# Antibody Fv replacements against a MaoC family dehydratase domain protein

The target is the MaoC family dehydratase N-terminal domain-containing protein from a Chloroflexota bacterium.

Target sequence: MEHRIIPRNYYEDWNIGEKFTSPARTVTQADIVNFAGISGDYNLAHTDKEYSRTKGFEKPIVYGWLTLSIAHGLLFRLGLPINSITFMGIDGARFTHWVLPDDTIHCTAEVASKRLTSKPDRGIVNFKALVFNQRAEQVAEMTLNFMYALAPKAA

Starting Fv, with heavy (HC) and light (LC) chains each numbered sequentially: VH: EVKLVESGGGLVQPGGSLKLSCATSGFTFDDHRMYWVRQNSEKRLEWVAFIYAGIDETFYADIVKGRFTISRDNAKNTLYLQMSRLKSEDTAMYYCTRDKFGIDPDTGEPEYKNDWGQGTLVTVSA VL: DIQMTQTTSSLSASLGDRVTISCRASQDISIYVNWYQQKPDGTVKLLIFYAKFLQSGVPSRFSGSGSGTDYSLTISNLEQEDIATYFCQQRDKFPFTFGGGTKLEIL

Predicted complex (target, then binder):
């Protein structure tokens, strides 16, 4: 399974329908603790193991935001958005299964659509991303919007 | 109405090959995990092979690894199992299954999409 | 591979009875067990997913319980249509193995 691509510089380098698979990463309790400190979100579902047990979970639940952040990072490890100009947004984020500490996740991406901007030197490539756990359950989905430069004109 | 219809089974000699197909309708094929499961004459169920919903990531039972290939054609809503170097132990009824866990966006409740086809019989005999 | 054991291969009961079918995993699988019903005609339906959740369209007389290594399927108020073989399946780790099945017969 290929977990890295040759980095692509330009809008034209992406073809609609291309698909990619990232490397995997285990999500840890330490990741949750660090994210709580960064975000300031100390909701008991993420920070209190005994509270989590009253809701039927043996461990605190991973933040949806953290799952999205890790998925984005996995696509960077794959090499997918590394040469983009900027990350423009996220469309249609949905959480479709819970994630717990010690779950291992990986991300798939597909070039879903592309559009040119009103500026002649840039375009947006939209990647449909799916996140899967070690049981092959989809845990999240979203569309990531990245801006790329257009290729330099050929002579 | 969800339908999964397997085809391509039959009688084959040891060492032979078969390609099974599973035609589907009534659901969004592209976003479902797909499985082949087989049931032998002793009625034991064995998971055979699995393919992810979003990309060509696959897993196989050890006893078929290297001999069987699962694939999907999302444009045709069809799942395939290419079987080669068949052995008598591969004799079974082969079922196609669809599989998706989700959270109902209206109610927040767990929802499981799972349906099995009626099976196609593969007999490996001299 | 994770072994799933249904020690009772065949079970006889009367209409209206309450029966419990057991399934044991060779290691902790959290809650990731599905229960399936196979009718005599070969038709397979999911009854219970993730140990305890009742599948849509399945009668409420079916219920599931368990965690860790020990799981059970309970059928209350047994009906004629419940004649079938019942299989558990673990979904925690590939390969997603099945139990050997428990054939239910009604006297």
């Amino acid at each position: 399974m290929e977990h890295r691509i040759i980095p692509r510089n330009y809008y034209e380098d992406w073809n609609i329908g291309e698909k990619f698979t990232s490397p995997a990463r285990t999500v840890t309790q330490a990741d949750i603790v660090n994210f709580a400190g960064i975000s300031g979100d100390y909701n008991l579902a993420h920070t209190d193991k005994e509270y989590s047990r009253t809701k039927g979970f043996e461990k605190p639940i991973v933040y949806g935001w953290l799952t999205l952040s890790i998925a984005h990072g996995l696509l960077f490890r794959l090499g997918l958005p590394i040469n983009s100009i900027t990350f423009m947004g996220i469309d249609g984020a949905r959480f479709t299964h819970w994630v717990l500490p010690d779950d291992t996740i990986h991300c798939t991406a597909e070039v879903a659509s592309k559009r040119l901007t009103s500026k002649p030197d840039r375009g947006i490539v939209n990647f449909k991303a799916l996140v899967f756990n070690q049981r092959a359950e989809q845990v999240a989905e979203m569309t990531l919007n990245f801006m790329y430069a257009l290729a330099p004109k050929a002579a | 109405e969800v339908k999964l219809v397997e085809s391509g089974g039959g009688l084959v000699q040891p060492g032979g090959s078969l390609k099974l197909s599973c035609a589907t309708s009534g659901f969004t094929f592209d976003d479902h995990r797909m499985y082949w499961v087989r049931q032998n004459s002793e009625k034991r169920l064995e998971w055979v092979a699995f393919i992810y919903a979003g990309i060509d990531e696959t897993f196989y039972a050890d006893i078929v690894k290297g001999r069987f290939t699962i694939s999907r054609d999302n444009a045709k809503n069809t799942l395939y199992l290419q079987m080669s170097r068949l052995k008598s132990e591969d004799t079974a009824m082969y079922y196609c299954t669809r599989d998706k866990f989700g959270i109902d966006p209206d109610t927040g409740e767990p929802e499981y999409k799972n349906d099995w086809g009626q099976g196609t019989l593969v007999t490996v005999s001299a | 591979d994770i072994q799933m054991t249904q020690t009772t291969s065949s079970l006889s009961a009367s209409l209206g009875d309450r029966v419990t079918i057991s399934c044991r995993a060779s290691q902790d699988i959290s809650i990731y067990v599905n229960w399936y019903q196979q009718k005599p005609d070969g038709t397979v339906k999911l009854l219970i997913f993730y140990a305890k959740f009742l599948q849509s369209g399945v009668p409420s007389r079916f219920s599931g319980s368990g965690s860790g290594t020990d799981y059970s399927l309970t059928i209350s108020n047994l009906e004629q249509e419940d004649i079938a073989t019942y299989f558990c399946q673990q979904r925690d780790k590939f390969p997603f193995t099945f139990g050997g099945g428990t054939k239910l017969e009604i006297l």

Nothing here is measured; every structure and every effect on binding is a prediction.

## LC D92N

LC Asp92, in CDR-L3, forms a salt bridge with target Arg135. In the prediction, D92N seems to leave affinity intact. The neutral amide only grazes Arg135, and HC Arg33 loses its salt bridge to target Glu137, so neither charge pair appears essential here. The starting Fv remains the working design.

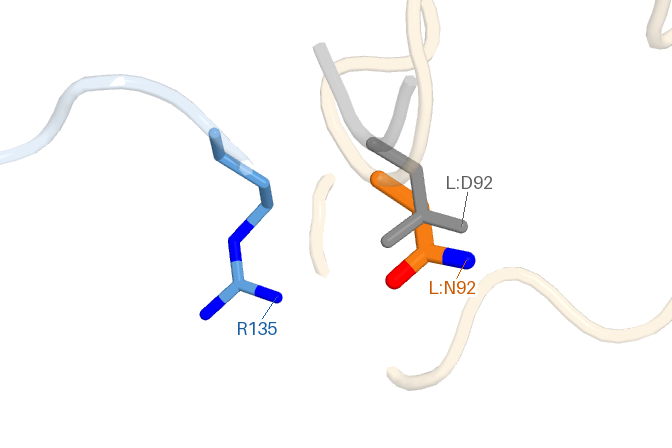
LC D92N beside target Arg135, with the old side chain gray, the new one orange and the target blue. Here and below, any dashes link polar atoms that lie close in one sampled model; the text counts only contacts that most of the models share.

## LC Y32W

LC Tyr32, in CDR-L1, hydrogen-bonds to target Trp98 and rests against Arg135. Here is the computed call for Y32W: binding is flat. The indole meets target His97, Leu100 and Arg135, and other binder residues close around Trp98. Lost polar contacts, including the tyrosine's hydrogen bond, may offset the added packing. Tyrosine stays.

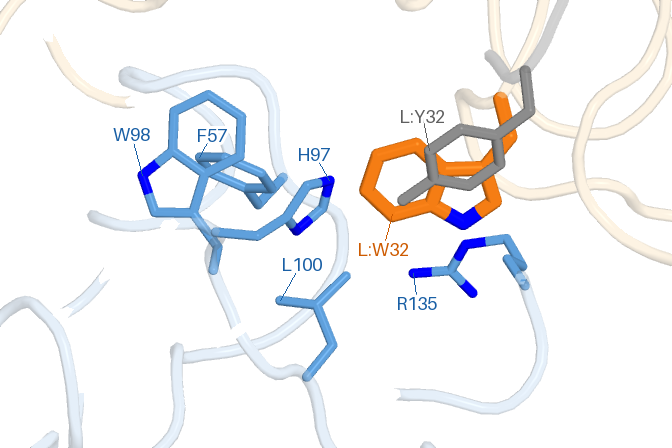
LC Y32W with target Phe57, His97, Trp98, Leu100 and Arg135.

## HC E57K

HC Glu57, in CDR-H2, touches target Met1 and hydrogen-bonds to His106. The entry for E57K lists its predicted effect on binding as null. Lysine only brushes His106, and tolerance of a reversed charge suggests that this position contributes little. The mutant is set aside.

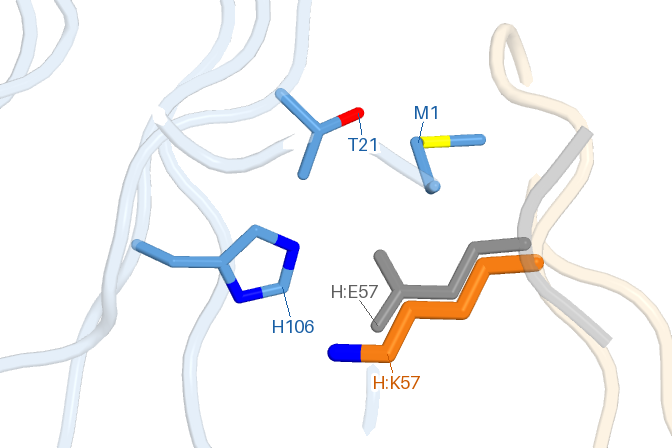
HC E57K with target Met1, Thr21 and His106.

## HC I55W

HC Ile55, in CDR-H2, lies against target Thr108. I55W seems to leave modelled affinity unchanged. Tryptophan keeps that contact, reaches target Lys19 and Phe20, and hydrogen-bonds to Thr21, while the bridge from HC Arg33 to target Glu137 disappears. The gains and the loss may cancel. Isoleucine stays.

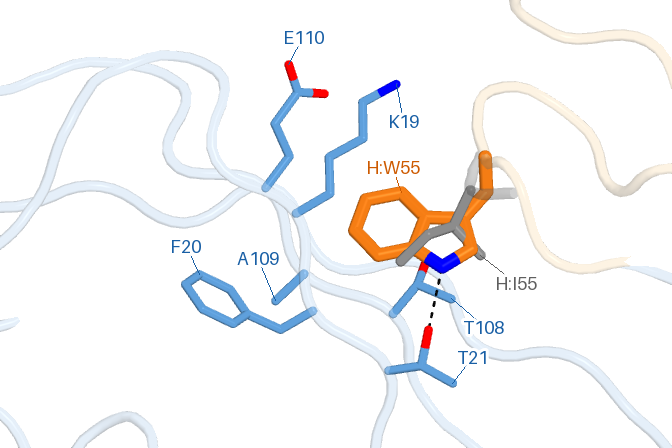
HC I55W with target Lys19, Phe20, Thr21 and Thr108.

## HC Y52A

HC Tyr52, in CDR-H2, contacts target His106, Phe132 and Ala136. Here is the call for Y52A: predicted binding is up by a large margin.

Alanine hardly reaches Ala136, but HC Ile55 shifts from target Thr108 onto it. HC Arg33 loses its bond to the Ala136 backbone and its bridge to target Glu137. The contacts alone do not explain so large a gain; perhaps the bulky ring keeps the loop from settling. Y52A enters the working design.

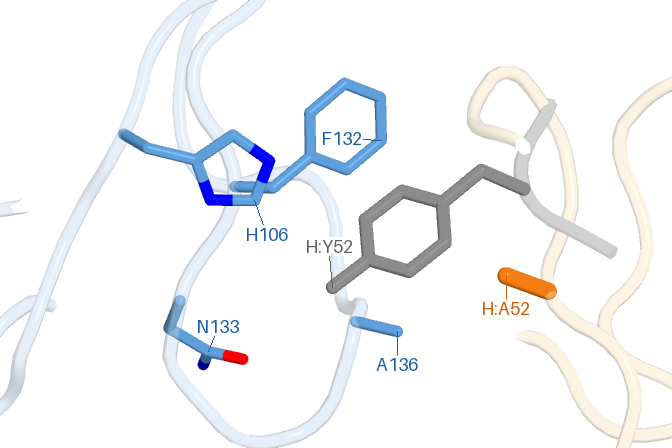
HC Y52A with target His106, Phe132, Asn133 and Ala136.

## HC G54A, HC F101Y and LC Y50N

HC Gly54, in CDR-H2, skims target Phe132. HC Phe101 in CDR-H3 and LC Tyr50 in CDR-L2 both press against target His97 and Trp98, and the tyrosine hydrogen-bonds to His97. The entry for this mutant lists its predicted effect as strongly unfavorable.

No reliable complex emerges, so new contacts cannot be read. Disrupted aromatic packing is plausible, but no single replacement can be blamed. None is kept.

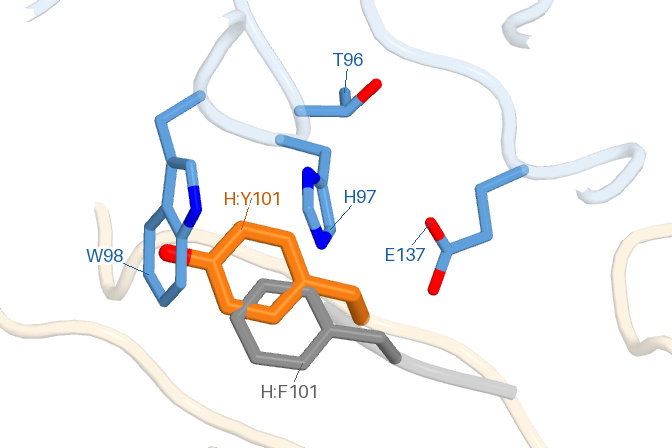
HC F101Y with target Thr96, His97, Trp98 and Glu137.

## LC K52R

LC Lys52, in CDR-L2, makes faint contact with target Lys55 and Gly56. K52R seems to leave predicted affinity intact. Arginine hydrogen-bonds to the backbone of both, possibly gaining no more than it pays to shed water. The working design is unchanged.

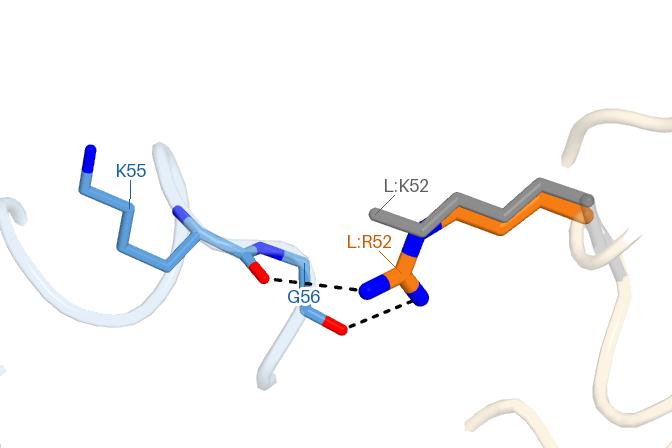
LC K52R with target Lys55 and Gly56.

## LC D92W

LC Asp92 now holds target Arg135 through a backbone hydrogen bond as well as the salt bridge. Here is the modelled call for D92W: binding is down. The backbone bond survives and LC Ile31 gains contact with target Phe57, but the bridge is gone. Since asparagine is tolerated in the starting Fv, bulk or lost polarity is a likelier cause than lost charge alone. Aspartate stays.

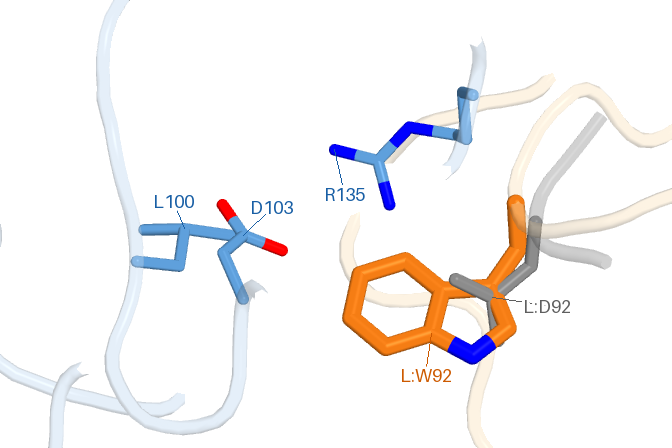
LC D92W with target Leu100, Asp103 and Arg135.

## HC R33S

HC Arg33, in CDR-H1, hydrogen-bonds to the backbone of target Arg135 and lies along Glu137. The predicted effect of R33S on binding goes down as unfavorable.

Serine scarcely reaches target Ala136, and HC Ile55 slides off target Phe132 and Ala136, back to Thr108. New hydrogen bonds from LC Tyr32 and LC Arg91 to target Arg135 do not compensate. The long HC arginine probably anchors this target loop, and it stays.

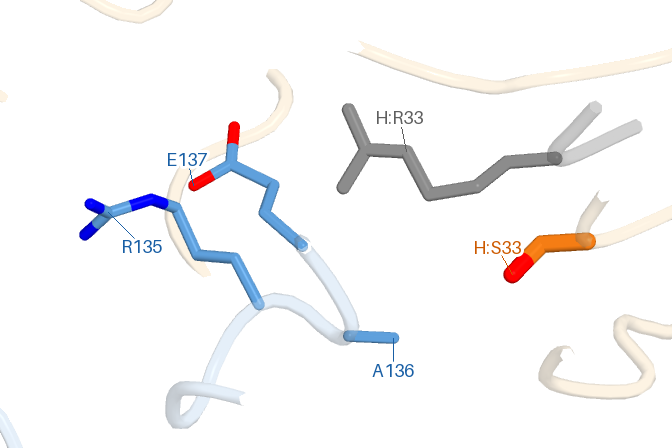
HC R33S with target Arg135, Ala136 and Glu137.

## HC G54K

HC Gly54 has only glancing contact with target Phe132. In the prediction, G54K seems to enhance affinity. Lysine merely brushes target Leu130 and Phe132, so the contacts do not explain the gain. Replacing glycine may restrain the loop. G54K joins Y52A in the working design.

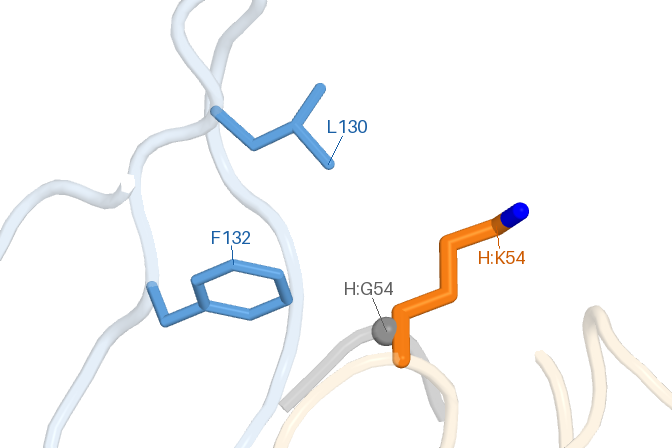
HC G54K with target Leu130 and Phe132.

## LC K52R, revisited

In the current working design, LC Lys52 hydrogen-bonds to the backbone of target Lys55. Here is the call for K52R: computed binding is flat. Arginine adds packing and a backbone bond at target Gly56, while HC Arg33 loses its packing against target Glu137. The exchange appears to bring little, and lysine stays.

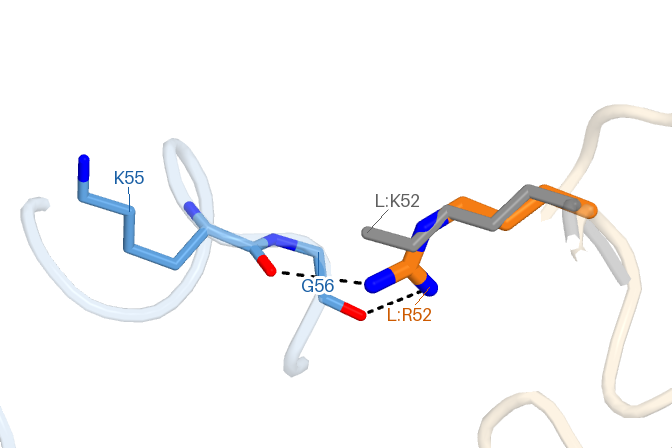
LC K52R beside target Lys55 and Gly56.

## HC I55W, HC F101T and LC F96D

HC Ile55 sits against target Phe132 and Ala136, HC Phe101 against target His97 and Trp98, and LC Phe96, in CDR-L3, against target Arg135. The entry for this mutant lists its computed effect as strongly unfavorable.

The Fv cannot be placed on the target with any certainty. Losing aromatic surface is a likely cause, although the replacements are not separated and I55W is known to be tolerated only in the starting Fv. All three are dropped.

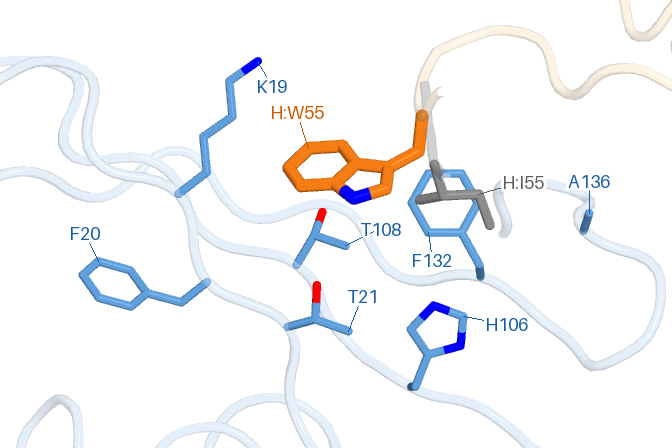
HC I55W with target residues including Phe20, Thr108, Phe132 and Ala136.

## HC R33D

HC Arg33 bonds to the backbone of target Arg135 and, in this working design, both touches Glu137 and forms a salt bridge with it. R33D seems to diminish predicted affinity. Aspartate only grazes target Ala136, though HC Lys54 settles against target Phe132. Repulsion from Glu137 may contribute, but neutral serine also fares worse, so lost reach and positive charge fit both mutants better. Arginine stays.

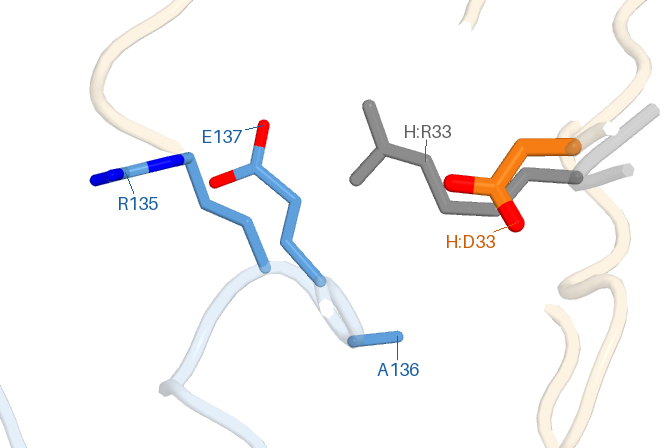
HC R33D with target Arg135, Ala136 and Glu137.

## HC F50L, LC K52R and LC R91V

HC Phe50, in CDR-H2, rests on target Ala136. LC Lys52 bonds to the target Lys55 backbone, and LC Arg91, in CDR-L3, lightly touches target Arg135. Here is the call for this mutant: predicted binding is up.

HC Leu50 has no lasting target contact, and HC Phe59 takes over at Ala136. LC Arg52 bonds to the backbones of target Lys55 and Gly56 and lies against the latter, while LC Val91 only skims Arg135. Removing a positive charge near Arg135 or easing crowding near Ala136 could help. K52R alone is neutral, so the gain probably involves the other replacements or the combination. All three are kept.

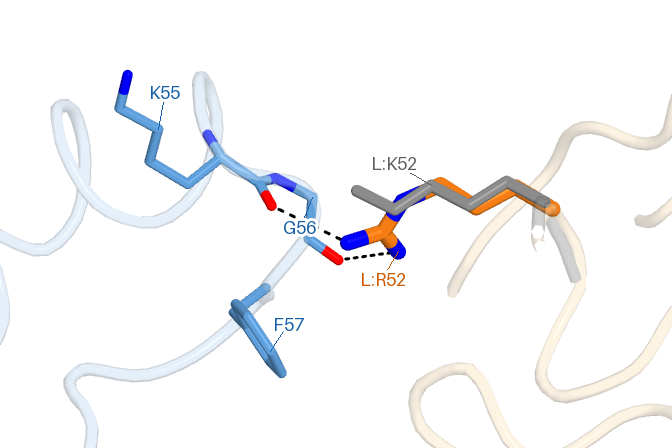
LC K52R with target Lys55, Gly56 and Phe57.

## Final design

The best design carries HC F50L, Y52A and G54K with LC K52R and R91V. It is predicted to bind far better than the starting Fv, and its interface is modelled with confidence.

Final sequence: VH: EVKLVESGGGLVQPGGSLKLSCATSGFTFDDHRMYWVRQNSEKRLEWVALIAAKIDETFYADIVKGRFTISRDNAKNTLYLQMSRLKSEDTAMYYCTRDKFGIDPDTGEPEYKNDWGQGTLVTVSA VL: DIQMTQTTSSLSASLGDRVTISCRASQDISIYVNWYQQKPDGTVKLLIFYARFLQSGVPSRFSGSGSGTDYSLTISNLEQEDIATYFCQQVDKFPFTFGGGTKLEIL

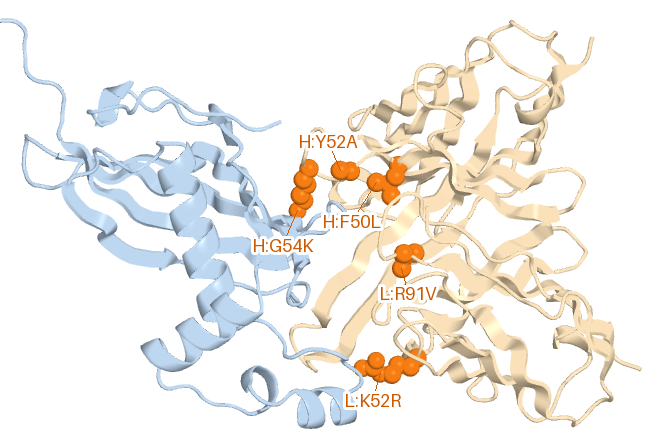
The final complex, with the target pale blue, the binder pale orange and the replaced side chains as orange spheres.

## What this target wants from a binder

The predictions favor a hold on two target loops. At target Arg135 to Glu137, they favor a long, positive arginine at HC 33 and a small polar residue at LC 92. LC Phe94 and Phe96 flank target Arg135, while HC Ile55 and Phe59 cover target Ala136. At target His97 and Trp98, aromatic side chains carry the interface: HC Phe101, LC Tyr50 and LC Tyr32, where tryptophan is also tolerated. The case for preserving HC Phe101, LC Tyr50 and LC Phe96 rests on contacts and combined replacements only.

Near target Phe132, the predictions strongly favor a small alanine over tyrosine at HC 52, and they prefer lysine to glycine at HC 54. Extra contacts from HC Trp55 or LC Arg52 bring no computed benefit by themselves. The predictions disfavor short side chains at HC 33, a bulky ring at LC 92, and replacing several interface aromatics at once.